# Tuning a nanobody against a Flavobacteriia HTH deoR-type protein

Target, an HTH deoR-type domain-containing protein from Flavobacteriia bacterium: MYFLDKLNVLTQRLDAKYDVFKSKGRYLNERQKEIKEYLIINQPLKISDIAKRFENININTIKKDLQYMKKEQIIISVGKGKGTIYLIEKEK

Starting nanobody, numbered sequentially along its chain: EVQLQASGGGLVQAGGSLRLSCAASRSISDFYLMGWYRQAPGKQRELVASINFLGNINYPDSVKGRFAISRDNAENTVYLQMNSLKPEDTAVYYCNTIEDAKGQFWGQGTQVTVSS

Predicted starting complex, target first:
């Protein structure tokens, strides 16, 4: 009984984690998914850091991507102007 | 408000080591980010090391391999181990945190001076 209970708890935790990741990634295009993955690994990032990584993409497109991802609660921003940094949002 | 208390700065010869500590007034396990920045006279404040809530660590190339950030969640403290120090590492070092999206919180600076 103890072993089966432990497996059930672990399975429920894995299912919840998967559902959160699936939901948060559902509305991202491929470029936005790449930005998300880059942030997960390399945060905190400024827009200039992101633009350097994605140098073949217009910076205004990156700005719109970040604004959209912030609206969708995938990322947060802290600060204003050139000093703004971006981080992955926590699970609610 | 969270309070951050940085310590461990001082004068050291080139090639030497220092360990900085940043004690927080409350639990740090859920903060978005804890980090160390430095500012030399006439220069902009720059990131030196960061650790986020997922445990991911970042260093700029200028300190990578020489500096190591770590945290002790039980003591609400973040450390910066600085090895192979160079005169160009001379700066005031600040710890900071991002608890939520409202802003960054900064500790008092601690002076690090590396003599040749």

None of these binders was made or tested, and every structure and outcome here is a prediction.

## Round 1

F53→R + N58→P + Q104→K was expected to weaken the complex with the target, so the starting design remained the running best.

Originally, the binder's F53 lay against target K90, N58 hydrogen-bonded to the backbone of target N42, and Q104 touched target I85. The variant could not be placed reliably. Arginine may have been repelled by K90, and proline has no side-chain amide to make the hydrogen bond.

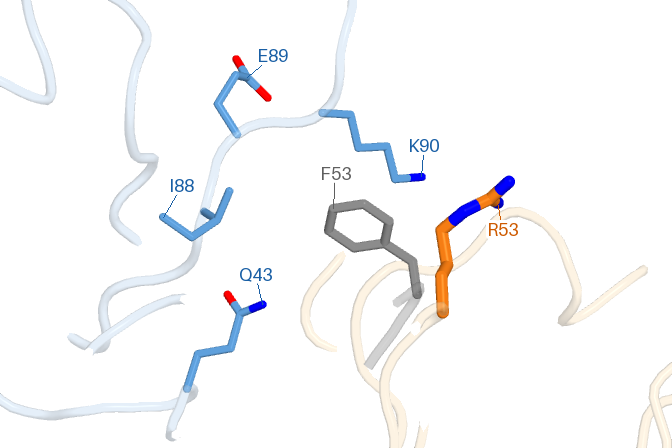
F53→R laid onto the earlier pose, with the old side chain gray, the new one orange, and target Q43, I88, E89 and K90 blue. In every panel, a dashed line is a polar contact in that particular model; the text counts only contacts that most of the models share.

## Round 2

The Y32→H + N56→D variant's predicted affinity was lower than that of the running best.

Y32, in the binder's CDR1, had nestled among target I76, L87, E89 and K90 and hydrogen-bonded to E89. N56, in CDR2, had bonded to the backbone of target I40. The new pose was uncertain, but histidine has a shorter reach than tyrosine, and aspartate cannot normally donate a hydrogen bond to a backbone carbonyl.

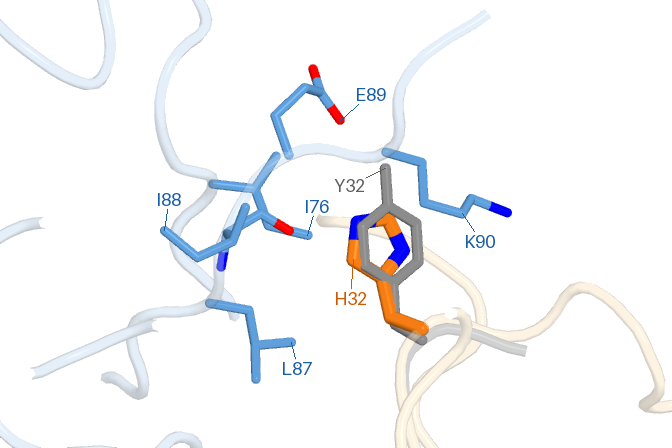
Y32→H beside target I76, L87, E89 and K90.

## Round 3

With N52→T + K102→Y in the binder, predicted affinity rose sharply, and this variant became the running best.

T52 rested against target Q43, as asparagine had, while position 102 in CDR3 made no lasting contact before or after. The differences lay nearby: binder N56 gained hydrogen bonds to target Q43 and the I41 backbone, while binder N58 lost its bond to target N42. The compact threonine may have let CDR2 settle better, though neither change was tried alone.

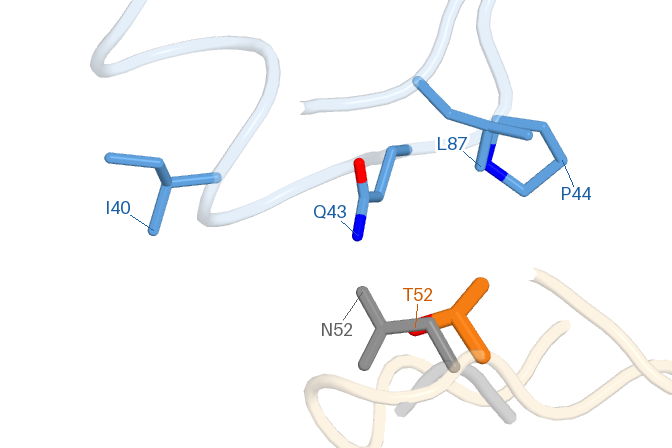
N52→T near target I40, Q43, P44 and L87.

## Round 4

Benchmarked against the running best, F53→I + N56→R + G103→D ranked far lower for predicted binding.

The binder's F53 had covered target I88 and K90, N56 had bonded to target I40, I41 and Q43, and G103 had grazed target V78. No dependable pose emerged. Arginine was probably too long to reproduce asparagine's close hydrogen bonds, and isoleucine lacked phenylalanine's broad face.

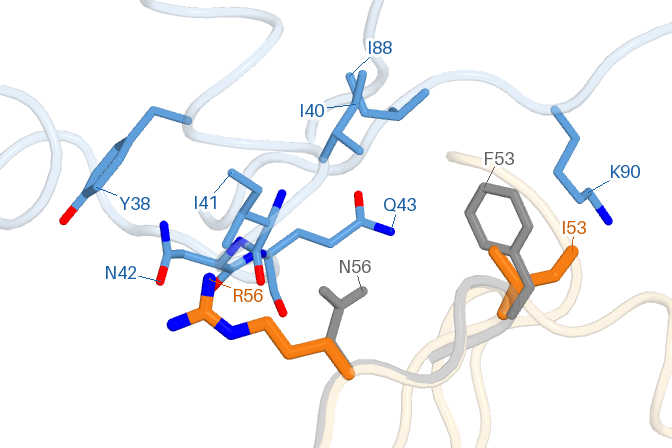
N56→R and F53→I laid onto the earlier pose, near target I40, I41, Q43, I88 and K90.

## Round 5

The L54→Q + A101→Y variant lost much of its predicted affinity.

Both original binder residues had made nonpolar contacts, L54 with target I40 and A101 with target I76. The variant's position was unresolved. Glutamine plausibly suited the greasy I40 poorly, while tyrosine may have been too bulky for alanine's place.

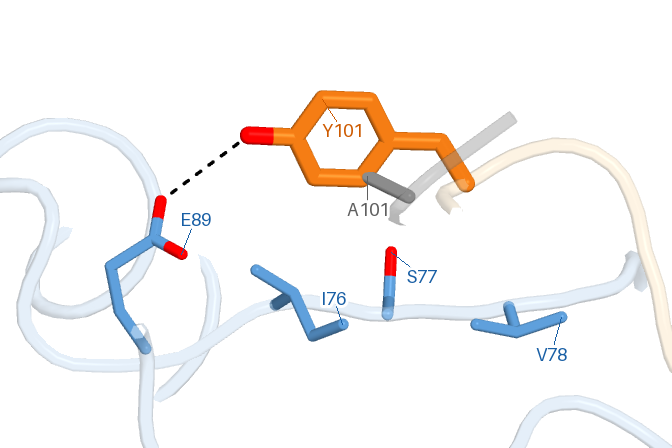
A101→Y beside target I76, S77, V78 and E89.

## Round 6

The modelled grip of the Y32→V + A101→Q variant loosened greatly.

In the running best, binder Y32 also hydrogen-bonded to the backbone of target K90, and both Y32 and A101 touched target I76. The variant had no trustworthy pose. Valine can supply neither tyrosine's reach nor its hydroxyl, and glutamine would have brought a polar group toward I76.

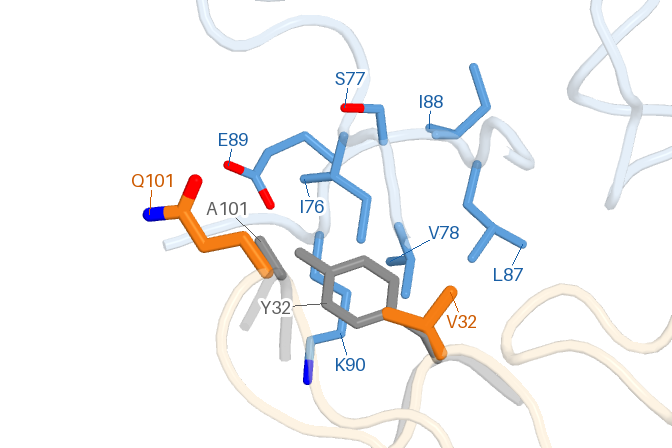
Y32→V and A101→Q laid onto the earlier pose, near target I76, L87, E89 and K90.

## Round 7

Y32→V + D100→L + A101→Y was expected to weaken the complex severely.

The binder's D100 had only brushed target V78, so it had little direct contact to lose. No clear arrangement was found, but the result argued against a simple trade in which a tyrosine at binder position 101 made up for removing Y32, its neighbor on target I76.

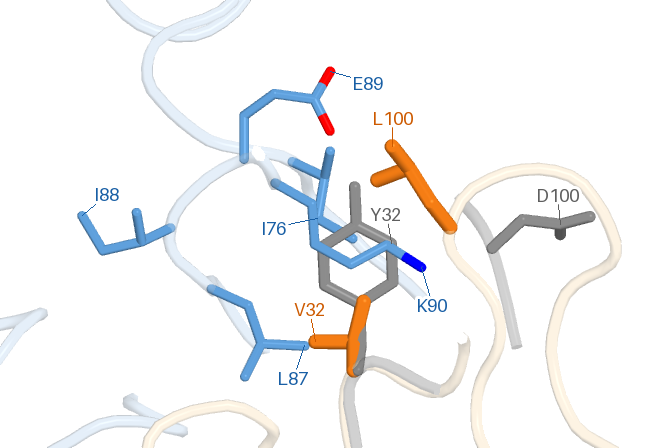
Y32→V and D100→L laid onto the earlier pose, with target I76, L87, E89 and K90.

## Round 8

The D30→N + F31→Y + Y32→S variant's computed affinity was far below that of the running best.

All the original CDR1 residues had met target K90: D30 through a backbone hydrogen bond, F31 glancingly, and Y32 as part of its broad contact. The variant's placement was unreliable. Asparagine could in principle keep a backbone bond, so the likelier cost was serine, which has a hydroxyl but no ring to carry it across the surface.

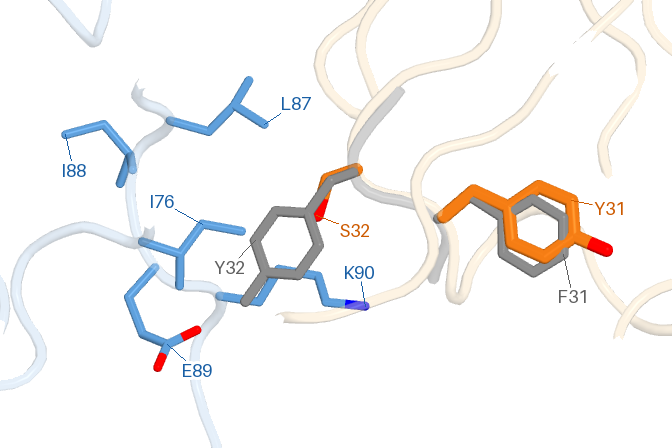
Y32→S and F31→Y laid onto the earlier pose, near target I76, L87, E89 and K90.

## Round 9

When Y32→I + L54→I + A101→G went into the binder, predicted affinity fell steeply.

The modelling did not settle on a pose. Isoleucine kept position 32 hydrophobic but offered no side-chain hydrogen bond to target E89, and glycine removed the methyl group that had met target I76. These losses could have masked any effect of reshaping binder L54 beside target I40.

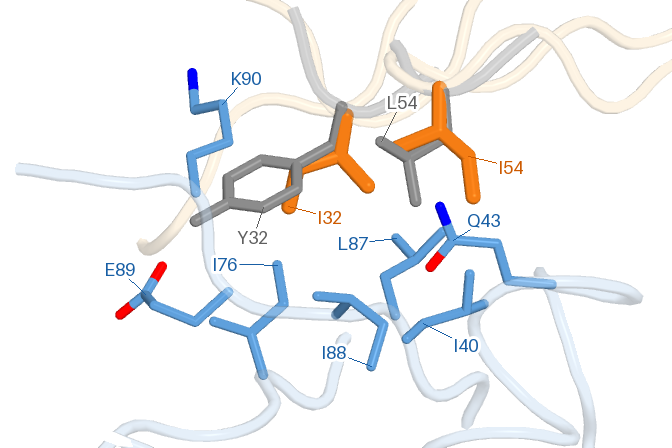
Y32→I and L54→I laid onto the earlier pose, near target I40, I76, L87, E89 and K90.

## Round 10

Against the running best, L54→I + D100→Y ranked far lower in computed binding.

Binder Y32 was intact this time, yet the pose was still uncertain. Isoleucine branches closer to the backbone than leucine and may have fitted target I40 poorly. Alternatively, replacing the peripheral D100 with a large ring may have disturbed the binder's CDR3.

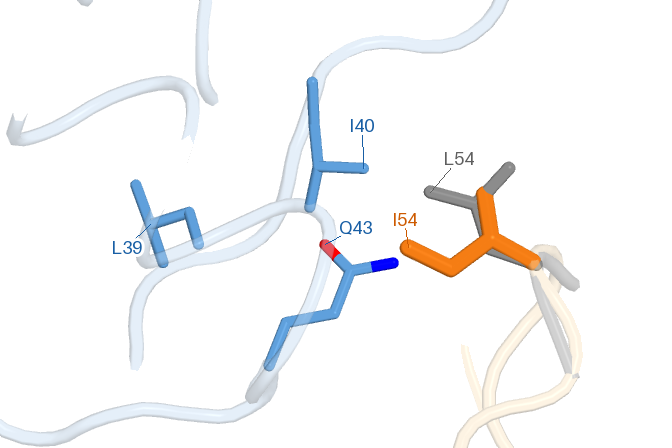
L54→I laid onto the earlier pose, beside target L39, I40 and Q43.

## Round 11

The L33→M + G103→A + Q104→E variant gained predicted affinity and became the running best.

Binder M33 kept leucine's contact with target P44 and also reached target I85, as suits a longer, flexible, nonpolar side chain. E104 lay against target V78, which glutamine had only skimmed in the preceding design, while A103 gave up glycine's faint touch there. Fuller coverage of these hydrophobic residues probably helped, though the credit could not be divided.

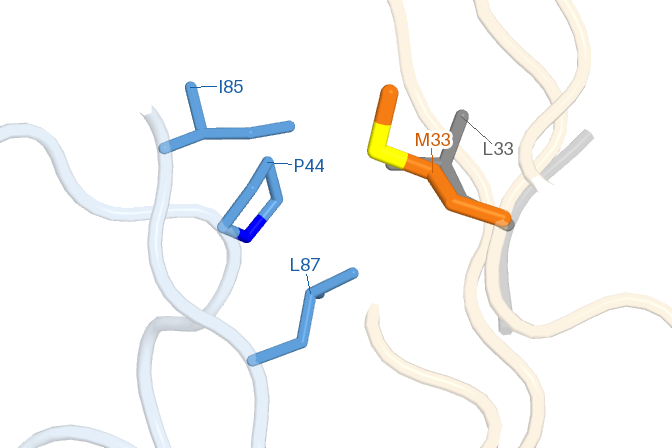
L33→M beside target P44, I85 and L87.

## Round 12

The predicted grip of the F31→G + M34→L variant tightened, and both changes were carried forward.

Binder position 31 just grazed target K90 before and after, and position 34 had no persistent contact either way. Elsewhere, binder L54 gained a contact with target I88. A subtle shift of the loops was possible, but the changed residues' own contacts did not explain the gain.

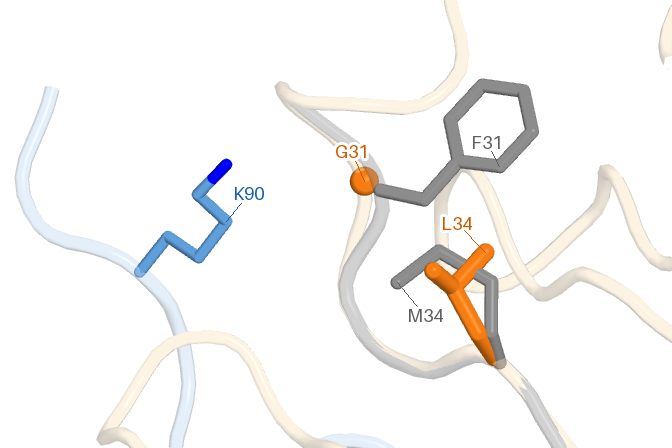
F31→G and M34→L, shown with target K90.

## Round 13

F53→I + N56→T was expected to weaken the complex considerably.

Binder I53 still touched target K90 but no longer I88. T56 kept the hydrogen bond to the target's I40 backbone and touched N42, but lost the bonds to I41 and Q43. Binder Y32 also lost its bond to the K90 backbone.

New contacts formed, from binder M33 to target L87 and from binder N58 and E99 to target N42 and K90, respectively, but apparently did not compensate. Phenylalanine's breadth and asparagine's ability to make several bonds at once seemed hard to replace.

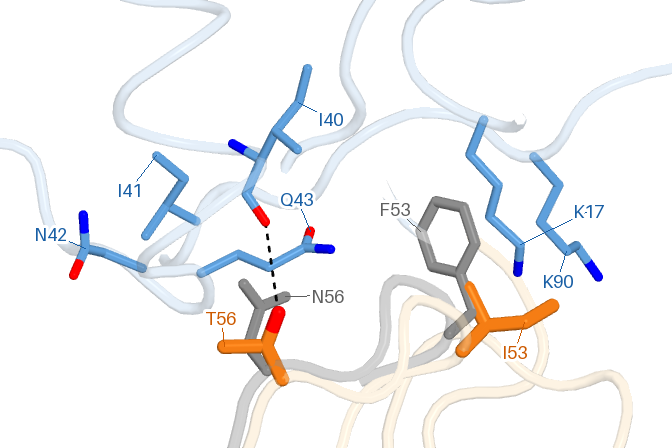
N56→T and F53→I, with the old binder laid onto the new pose, near target I40, I41, N42, Q43 and K90.

## Round 14

The N58→Y + D100→E variant's modelled affinity was lower than that of the running best.

Binder N58 had by then been hydrogen-bonding to the backbone of target Q43, whereas tyrosine merely brushed target P44. Position 100 had no stable contact in either form. Binder M33 gained target L87, but A101 lost target I76. Giving up that contact and the hydrogen bond plausibly accounted for the decline.

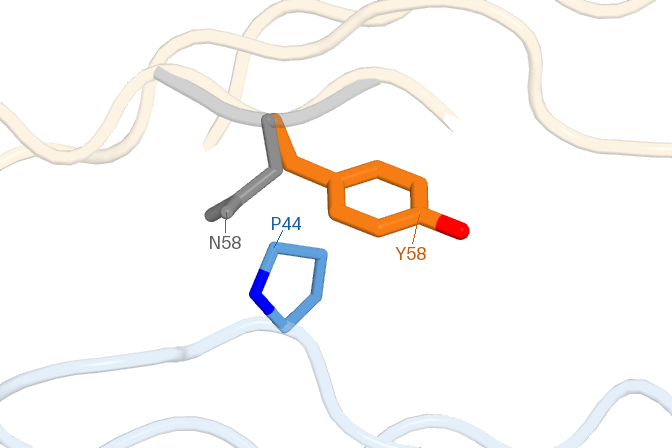
N58→Y beside target P44, with the old binder laid onto the new pose.

## Round 15

Putting D30→Y + S50→G + E104→Y into the binder lowered predicted affinity substantially.

Binder D30 had bonded through its backbone to target K90, S50 had touched target P44, and E104 had rested on target V78. The variant could not be positioned with confidence. Glycine removed the side chain facing P44, and the tyrosines added bulk while stripping negative charge from a binder facing a lysine-rich target. Any of these could have mattered.

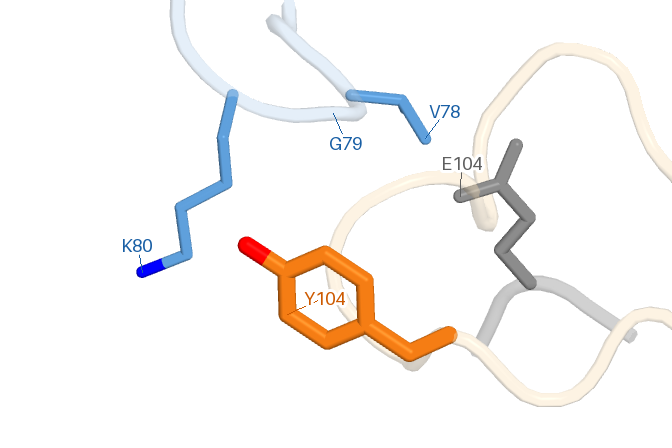
E104→Y laid onto the earlier pose, near target V78, G79 and K80.

## Round 16

Compared with the running best, Y32→G + A101→D ranked far lower for predicted binding.

No reliable pose resulted. Glycine removed the binder's ring and hydroxyl from the surface formed by target I76, L87, E89 and K90. Aspartate would have put a charge beside the nonpolar I76, probably compounding the loss.

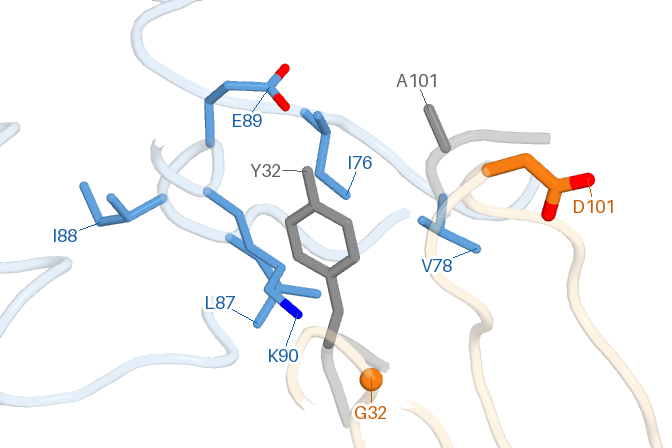
Y32→G and A101→D laid onto the earlier pose, near target I76, L87, E89 and K90.

## The final design

The best design came from round 12 and carried F31→G + L33→M + M34→L + N52→T + K102→Y + G103→A + Q104→E. Its predicted binding was far better than that of the starting nanobody, and its interface was modelled with confidence.

Final sequence: EVQLQASGGGLVQAGGSLRLSCAASRSISDGYMLGWYRQAPGKQRELVASITFLGNINYPDSVKGRFAISRDNAENTVYLQMNSLKPEDTAVYYCNTIEDAYAEFWGQGTQVTVSS

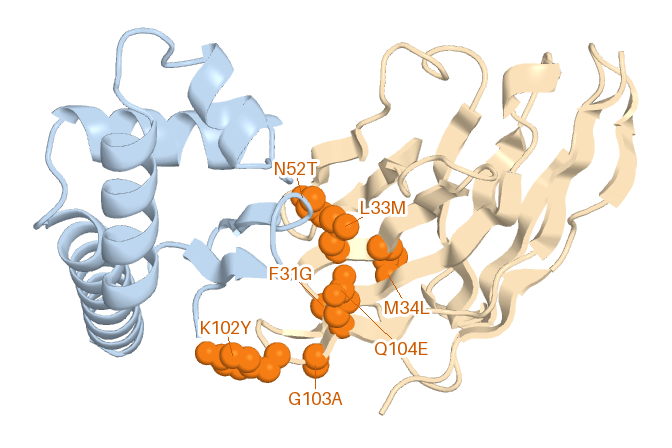
The final complex, with the target pale blue, the binder pale orange, and side chains that differ from the start as orange spheres.

## What this target wants

The predictions favored tyrosine at binder position 32, spanning target I76, L87, E89 and K90 and hydrogen-bonding to E89 and K90. Beside it, the backbone of binder D30 also held K90.

In CDR2, they favored compact polar residues. Binder T52, N56 and N58 hydrogen-bonded along the target's I40–Q43 stretch, much of it to backbone. Between them, aromatic F53 and nonpolar L54 covered target I40, I88 and K90.

Close-fitting side chains completed the interface: flexible M33 on target P44 and I85, small S50 on P44, I98 on V78 and I85, small A101 on I76, and E104 on V78.

The predictions argued against shrinking Y32 or replacing F53, L54, N56, N58 or A101 with the residues tried. Every variant that did so fared worse, although each carried several changes, so no single substitution was shown to be responsible.